Designing a minibinder against a HicB-like antitoxin domain

A protein surface that mixes exposed aromatic rings with acidic side chains poses a chemical problem: a binder has to cover the rings without stripping water from charges that it cannot pair. Our target, a HicB-like antitoxin of toxin-antitoxin system domain-containing protein, presents such a surface. All structures and binding effects here are computed, and none of the binders has been made or tested.

The target sequence is: MKFAPKGKGSGVKSHIFKVVIEEDRFEDGRKAYHASCPALWGCHTWGHTAEEALANIQEAVELYVEDLRAAGEPIPVDPDRGAVEWPSPSVAINV

The starting binder, 63 residues long, is: PISLRFLLRIYRILKKNPLSESEKKDLEEIRKKIEEAKASGGDQELAEEILQDYKELMEKMAQ

The two are predicted to dock like this:
Amino acid sequence: MKFAPKGKGSGVKSHIFKVVIEEDRFEDGRKAYHASCPALWGCHTWGHTAEEALANIQEAVELYVEDLRAAGEPIPVDPDRGAVEWPSPSVAINV
Amino acid sequence: PISLRFLLRIYRILKKNPLSESEKKDLEEIRKKIEEAKASGGDQELAEEILQDYKELMEKMAQ
Repeated sequence: MKFAPKGKGSGVKSHIFKVVIEEDRFEDGRKAYHASCPALWGCHTWGHTAEEALANIQEAVELYVEDLRAAGEPIPVDPDRGAVEWPSPSVAINV
Repeated sequence: PISLRFLLRIYRILKKNPLSESEKKDLEEIRKKIEEAKASGGDQELAEEILQDYKELMEKMAQ
């Protein structure tokens, strides 16, 4: 699964991040969905549905990248972990 | 070097999750170690310990 990145206007670069969503279990035994972003260390979220986990990881990736930029740190580009950069704005969809 | 900003970034992400009571306690202990690292001027050995604690917590959450 891949998500639309931080492109916010014409002429900016897009950063695209692979995310992985897997079934899991909460401690109480209810079904959970674990989402992670391999290129961003510590970027893990859980949800009660796949849709919730997807929404949570989208928010987490946005916050992670926002903090990297505010700190002046590079946004990871690591094709082996599914982090790529495009020279223009882009849209990603899940099908 | 591991920055306090980085350690707090991970805290904010993990805290938003539906955590068990045991996981909440583990995360709170990590938060306390981050405050200790801040008070001691950014002790890198403590910061590496915090990263290991995060790794263990995330492995626990994934089970």

In the starting model, the binder's first helix places Arg5, Arg9 and Arg12 beside target Asp67, and Ile10 and Ile13 against target Tyr64. Binder Phe6 and Ile10 join Leu51, Tyr54 and Met58 from the third helix around target Trp41. The loop after the first helix runs past target Glu59, Trp46, Phe26 and Glu27. Each variant is made from, and compared with, the best design so far, which we call the working design.

The first variant combines Ser20Lys with Tyr54Leu, and it ranks lower. Binder Ser20 normally hydrogen bonds to target Glu27, while Tyr54 rests against target Trp41. Leucine may cover that tryptophan less well than a ring does, but the variant cannot be placed reliably, so its contacts are unknown. The starting sequence stays.

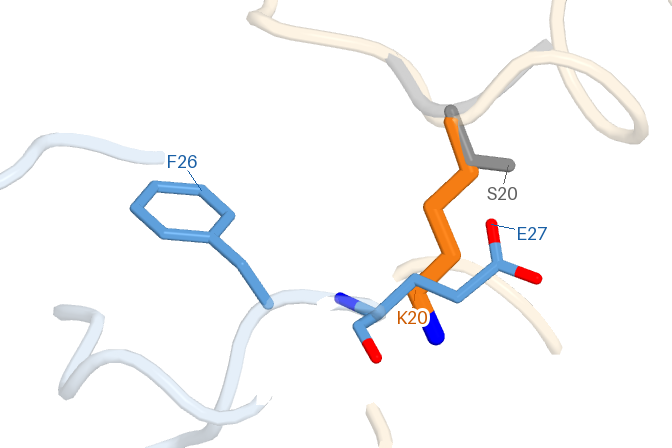
Ser20Lys, laid onto the earlier pose near target Phe26 and Glu27, with the old side chain gray, the new one orange and target residues blue. The close-ups each come from a single predicted structure, whose polar contacts are dashed; the text goes by what most predictions agree on, which may be fewer bonds.

With Leu19Met and Ser20Tyr, computed binding goes up sharply. Binder Leu19 has no lasting contact, whereas methionine reaches target Phe26 and Trp46. The new tyrosine also lies against Phe26 and hydrogen bonds to the backbone of target Glu27. Better cover for the exposed rings is the likely reason, though we cannot divide the credit. Both mutations enter the working design.

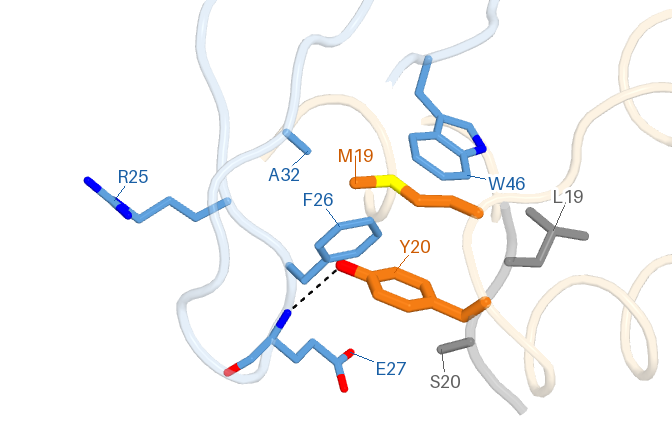
Leu19Met and Ser20Tyr beside target Phe26, Glu27 and Trp46.

Next come Lys15Arg and Tyr54Phe, and predicted affinity is higher. Neither residue at binder position 15 holds a steady contact. Phenylalanine keeps the contact with target Trp41, suggesting that the tyrosine hydroxyl is dispensable. Elsewhere, binder Asn17 gains a hydrogen bond to target Trp46, and binder Ile13 leaves target Leu63. These small shifts do not clearly explain the gain. Both mutations are carried forward.

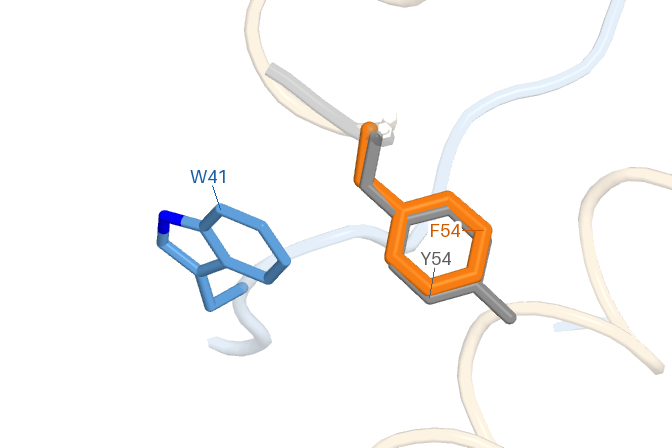
Tyr54Phe next to target Trp41.

The variant carrying Ile2Val and Met58Ile ranks far lower. Binder position 2 has no stable contact either way. Met58 spans target Trp41, Gly42 and His44, but the shorter, branched isoleucine reaches only His44, and the hydrogen bonds of binder Asn17 rearrange. In this setting, reduced cover of Trp41 may be the cost. The working design is unchanged.

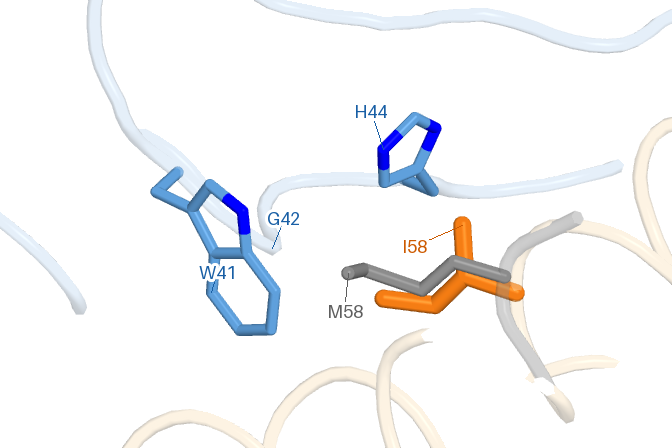
Met58Ile with target Trp41, Gly42 and His44.

Arg5Gln, Phe6Glu and Lys16Met together send computed binding far down. Glutamine still touches target Ala71 but cannot form the salt bridge to Asp67, and glutamate gives up the phenylalanine's contact with target Trp41. Methionine lies along target Glu59, Ala60 and Leu63 without the lysine's salt bridge to Glu59. Charge pairing and aromatic contact disappear at once, so no single mutation can be blamed.

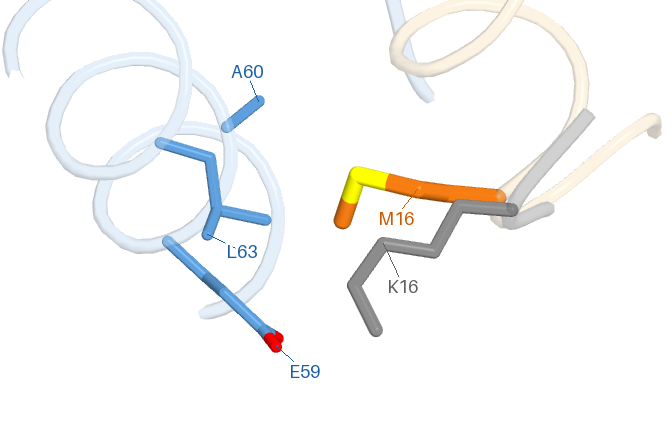
Lys16Met alongside target Glu59, Ala60 and Leu63.

For Lys16His, Met19Leu and Met58Lys, predicted affinity is much lower. No dependable bound arrangement emerges, so we reason from what is removed: the lysine paired with target Glu59, and the methionines covering target Phe26 and Trp46 on one side and Trp41, Gly42 and His44 on the other. A lysine at binder position 58 might also pay a penalty for burying its charge.

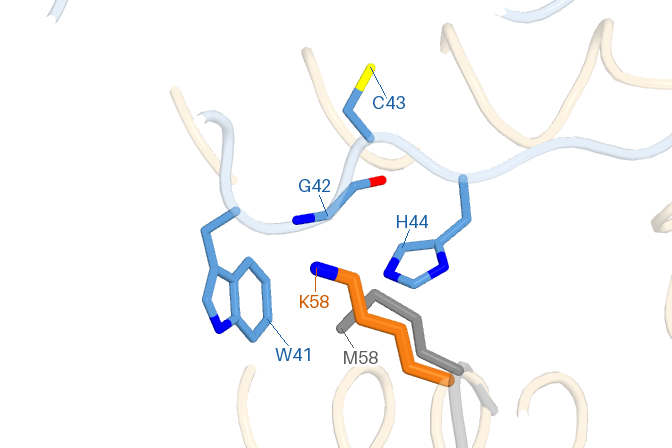
Met58Lys, laid onto the earlier pose, near target Trp41, Gly42 and His44.

A variant with Leu14Ile, Lys16Arg and Pro18Val ranks far lower. In the working design, these positions respectively touch target His44, pair with Glu59 and graze Trp46. The mutations preserve charge and nonpolar character, yet the binder's placement becomes uncertain. All lie in the loop, where added branching near the backbone and the loss of a proline could change the preferred shape.

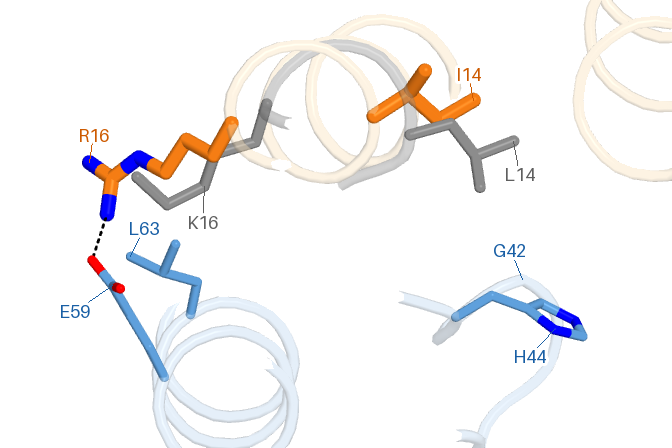
Leu14Ile and Lys16Arg with target His44, Glu59 and Leu63.

When Ile2Val, Lys16Pro and Met58Ile are combined, computed binding goes up. Proline gives up the salt bridge to target Glu59 and only brushes Trp46. However, binder Arg15 now forms a backbone-to-backbone hydrogen bond with target His44 and leans on Thr45, and binder Ile13 regains target Leu63. Binder Ile58 touches both target Trp41 and His44, while Val2 still has no steady partner.

Ile2Val and Met58Ile ranked far lower without the proline, so Lys16Pro makes the difference in this background. Proline restricts backbone rotation, and it plausibly holds the loop in a shape that suits the edge of the target's strand. All three mutations join the working design.

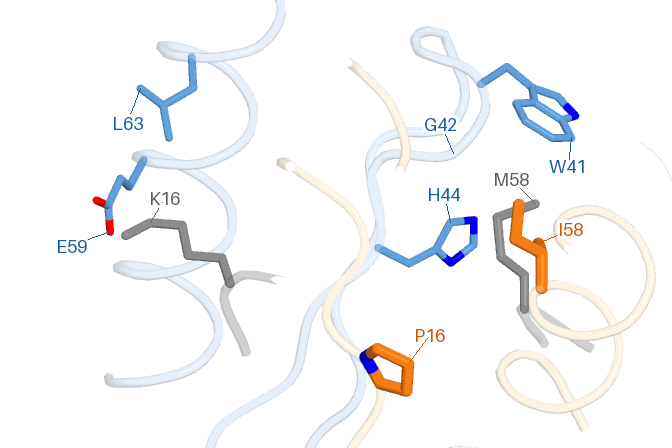
Lys16Pro and Met58Ile with target Trp41, His44, Glu59 and Leu63.

Asn17Val, Met19Asp and Tyr20Trp give a much lower predicted affinity. Valine keeps the contact with target Trp46. Aspartate stays against target Phe26 and forms a salt bridge to Arg30, both of which the methionine touches in the current working design. Tryptophan also meets Phe26, but lacks the hydrogen bond that the tyrosine now makes to target Asp24. The backbone bond between binder Arg15 and target His44 is lost too. A new salt bridge apparently does not make up for a disturbed loop.

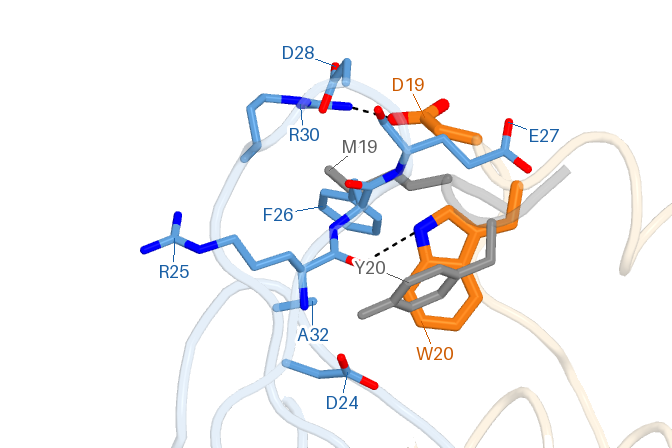
Met19Asp and Tyr20Trp near target Asp24, Phe26 and Arg30.

In the first helix, Arg9Phe, Ile10Val and Arg12Gln produce a variant that ranks far lower. Binder Arg9 normally pairs with target Asp67 and Glu73, Arg12 pairs with target Glu66, and Ile10 fits among target Trp41, Gly42 and Tyr64. The new contacts cannot be assigned with confidence. Removing positive charge opposite an acidic patch while shrinking a nonpolar side chain probably loosens this helix's hold.

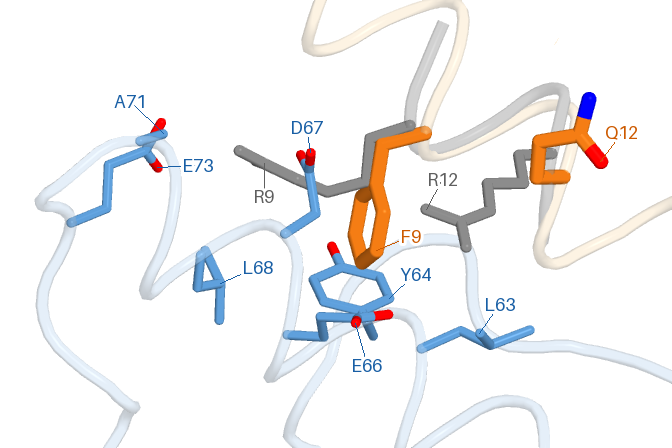
Arg9Phe and Arg12Gln, laid onto the earlier pose, facing target Tyr64, Glu66, Asp67 and Glu73.

Pro18Ala with Tyr20Phe takes computed binding down steeply. Alanine loses the proline's contact with target Trp46. Phenylalanine lies against target Phe26, Glu27 and Asp28, but has no hydroxyl to offer Asp24. Binder Leu14 and Arg15 also let go of target His44. The same ring substitution was tolerated at binder position 54, but here the hydroxyl has a partner, so its loss may matter alongside that of the proline.

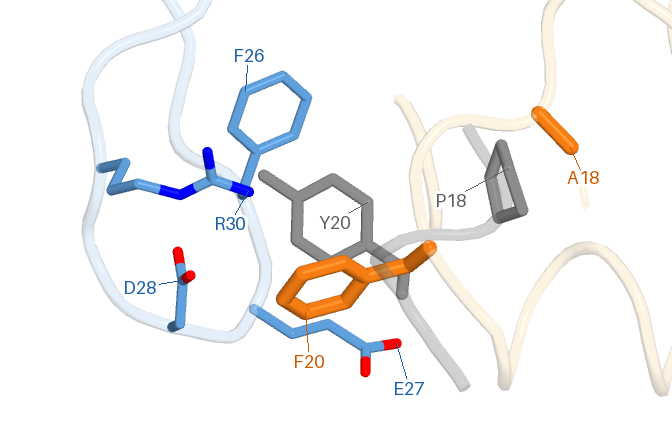
Pro18Ala and Tyr20Phe near target Phe26, Glu27 and Asp28, with the old binder laid onto the new pose.

After Ile58Val and Met61Phe, predicted affinity is far lower. Both original side chains touch target His44, and the isoleucine also reaches Trp41. The model finds no convincing placement for the variant. Valine may leave a gap, and a rigid phenyl ring may not fit where flexible methionine does.

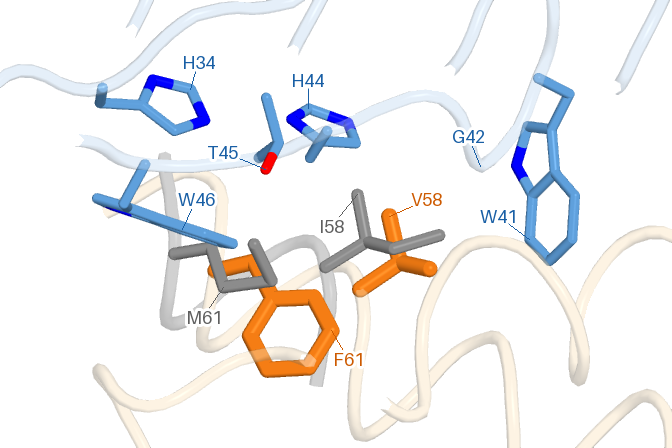
Ile58Val and Met61Phe beside target Trp41, His44 and Trp46.

The combination of Arg5Lys, Leu14Tyr and Ile58Leu ranks much lower. It alters the binder's salt-bridging partner for target Asp67 along with side chains that meet target His44 and Trp41, and the bound geometry is left unresolved. Lysine keeps the charge and leucine the volume, but reach and branching differ, and tyrosine adds considerable bulk. Any of these could spoil the fit.

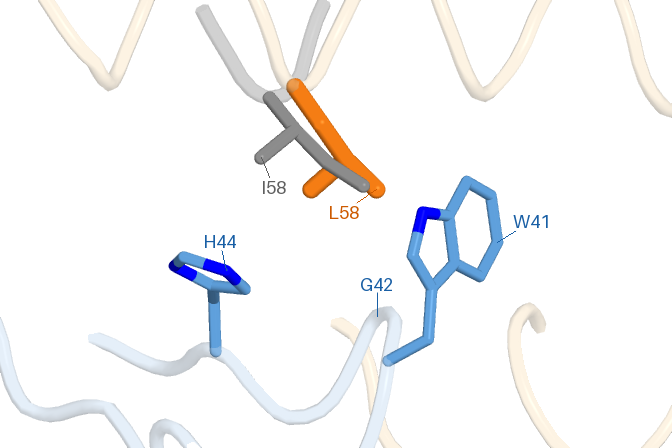
Ile58Leu with target Trp41, Gly42 and His44.

With Ile13Met and Met61Ile, computed binding goes down a long way. Binder Ile13 sits among target Cys43, Ala60, Leu63 and Tyr64, and binder Met61 rests on target His44. The variant yields no trustworthy contacts to compare. Its amino acid composition is unchanged, which suggests that side-chain shape matters at one or both positions.

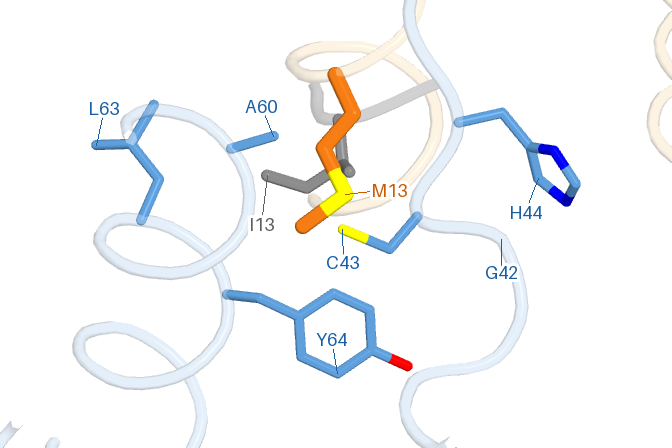
Ile13Met among target Cys43, Ala60, Leu63 and Tyr64.

Pro18Ile and Met61Leu leave predicted affinity much lower. Isoleucine loses the proline's contact with target Trp46, while binder residue 61 shifts from target His44 to Trp46, touching it and hydrogen bonding to it through its own backbone. Binder Leu14 and Arg15 lose their hold on His44, and binder Ile13 leaves target Cys43. The new contacts seem a poor trade for those along the strand.

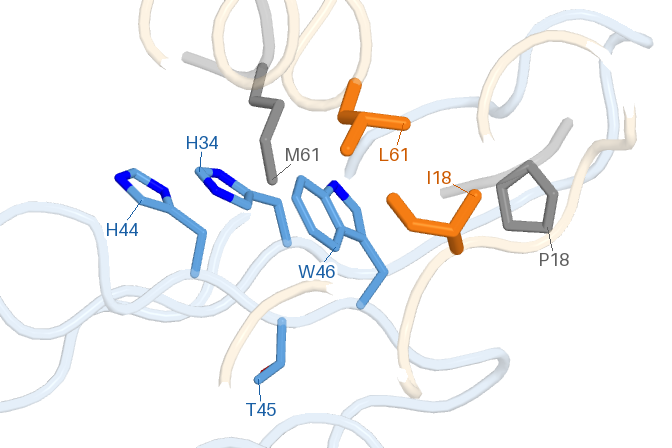
Pro18Ile and Met61Leu around target His44, Thr45 and Trp46.

A variant bearing Leu14Asp and Leu51Met ranks far lower. The original leucines touch target His44 and Trp41 respectively, and the variant's position on the target is uncertain. Putting a carboxylate in place of a nonpolar contact is a plausible cause, although the change beside Trp41 may contribute.

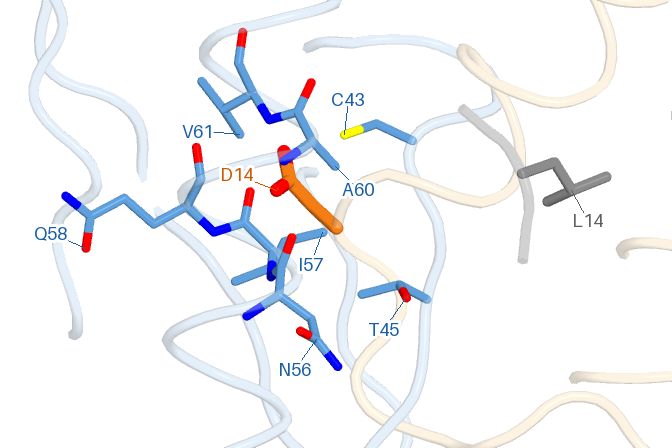
Leu14Asp, laid onto the earlier pose, near target Cys43, Thr45 and Ala60.

Pairing Pro16Tyr with Ala62Ser drives computed binding sharply down. Tyrosine finds no lasting partner. Alanine only grazes target His34, and serine adds similarly faint contacts with Asp24 and Trp46. Meanwhile, binder Leu14 and Arg15 lose target His44, and Arg15 also leaves target Thr45. This fits the idea that the proline acts through loop shape, though the serine's effect is not isolated.

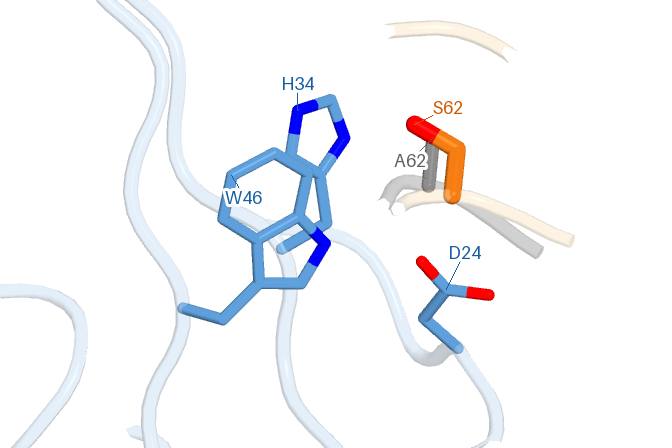
Ala62Ser near target Asp24, His34 and Trp46, with the old binder laid onto the new pose.

The best design overall carries Ile2Val, Lys15Arg, Lys16Pro, Leu19Met, Ser20Tyr, Tyr54Phe and Met58Ile. It ranks far higher than the start, and its interface is predicted with confidence.

Its sequence is: PVSLRFLLRIYRILRPNPMYESEKKDLEEIRKKIEEAKASGGDQELAEEILQDFKELIEKMAQ

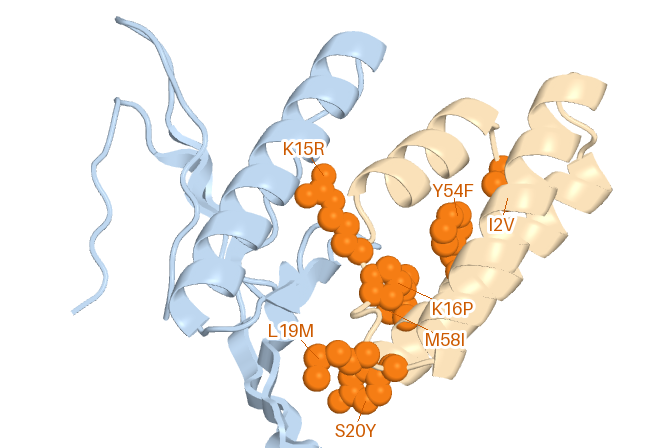
The whole final complex, with the target pale blue, the binder pale orange and side chains that differ from the start as orange spheres.

Against this target, the predictions favor positive charge beside closely fitted nonpolar side chains. Binder Arg5, Arg9 and Arg12 meet the acidic patch of target Glu66, Asp67 and Glu73, while binder Ile10 and Ile13 cover target Tyr64. Target Trp41 is surrounded by binder Phe6, Ile10, Leu51, Phe54, Lys55 and Ile58, and target His44 by binder Leu14, Ile58 and Met61.

In the binder's loop, they favor proline at position 16, with the backbone of residue 15 bonded to target His44. Binder Asn17 and Pro18 then cover target Trp46, and binder Met19 and Tyr20 cover target Phe26, with the tyrosine also hydrogen bonding to target Asp24.

Because the mutations come in groups, the warnings about individual positions remain inferences. The predictions argue against removing the first helix's arginines, putting charge at binder positions 6, 14, 19 or 58, and replacing the prolines at 16 and 18. Even swaps between similar nonpolar residues call for care, since the modelled interface appears to need the shape of each side chain as well as its chemistry.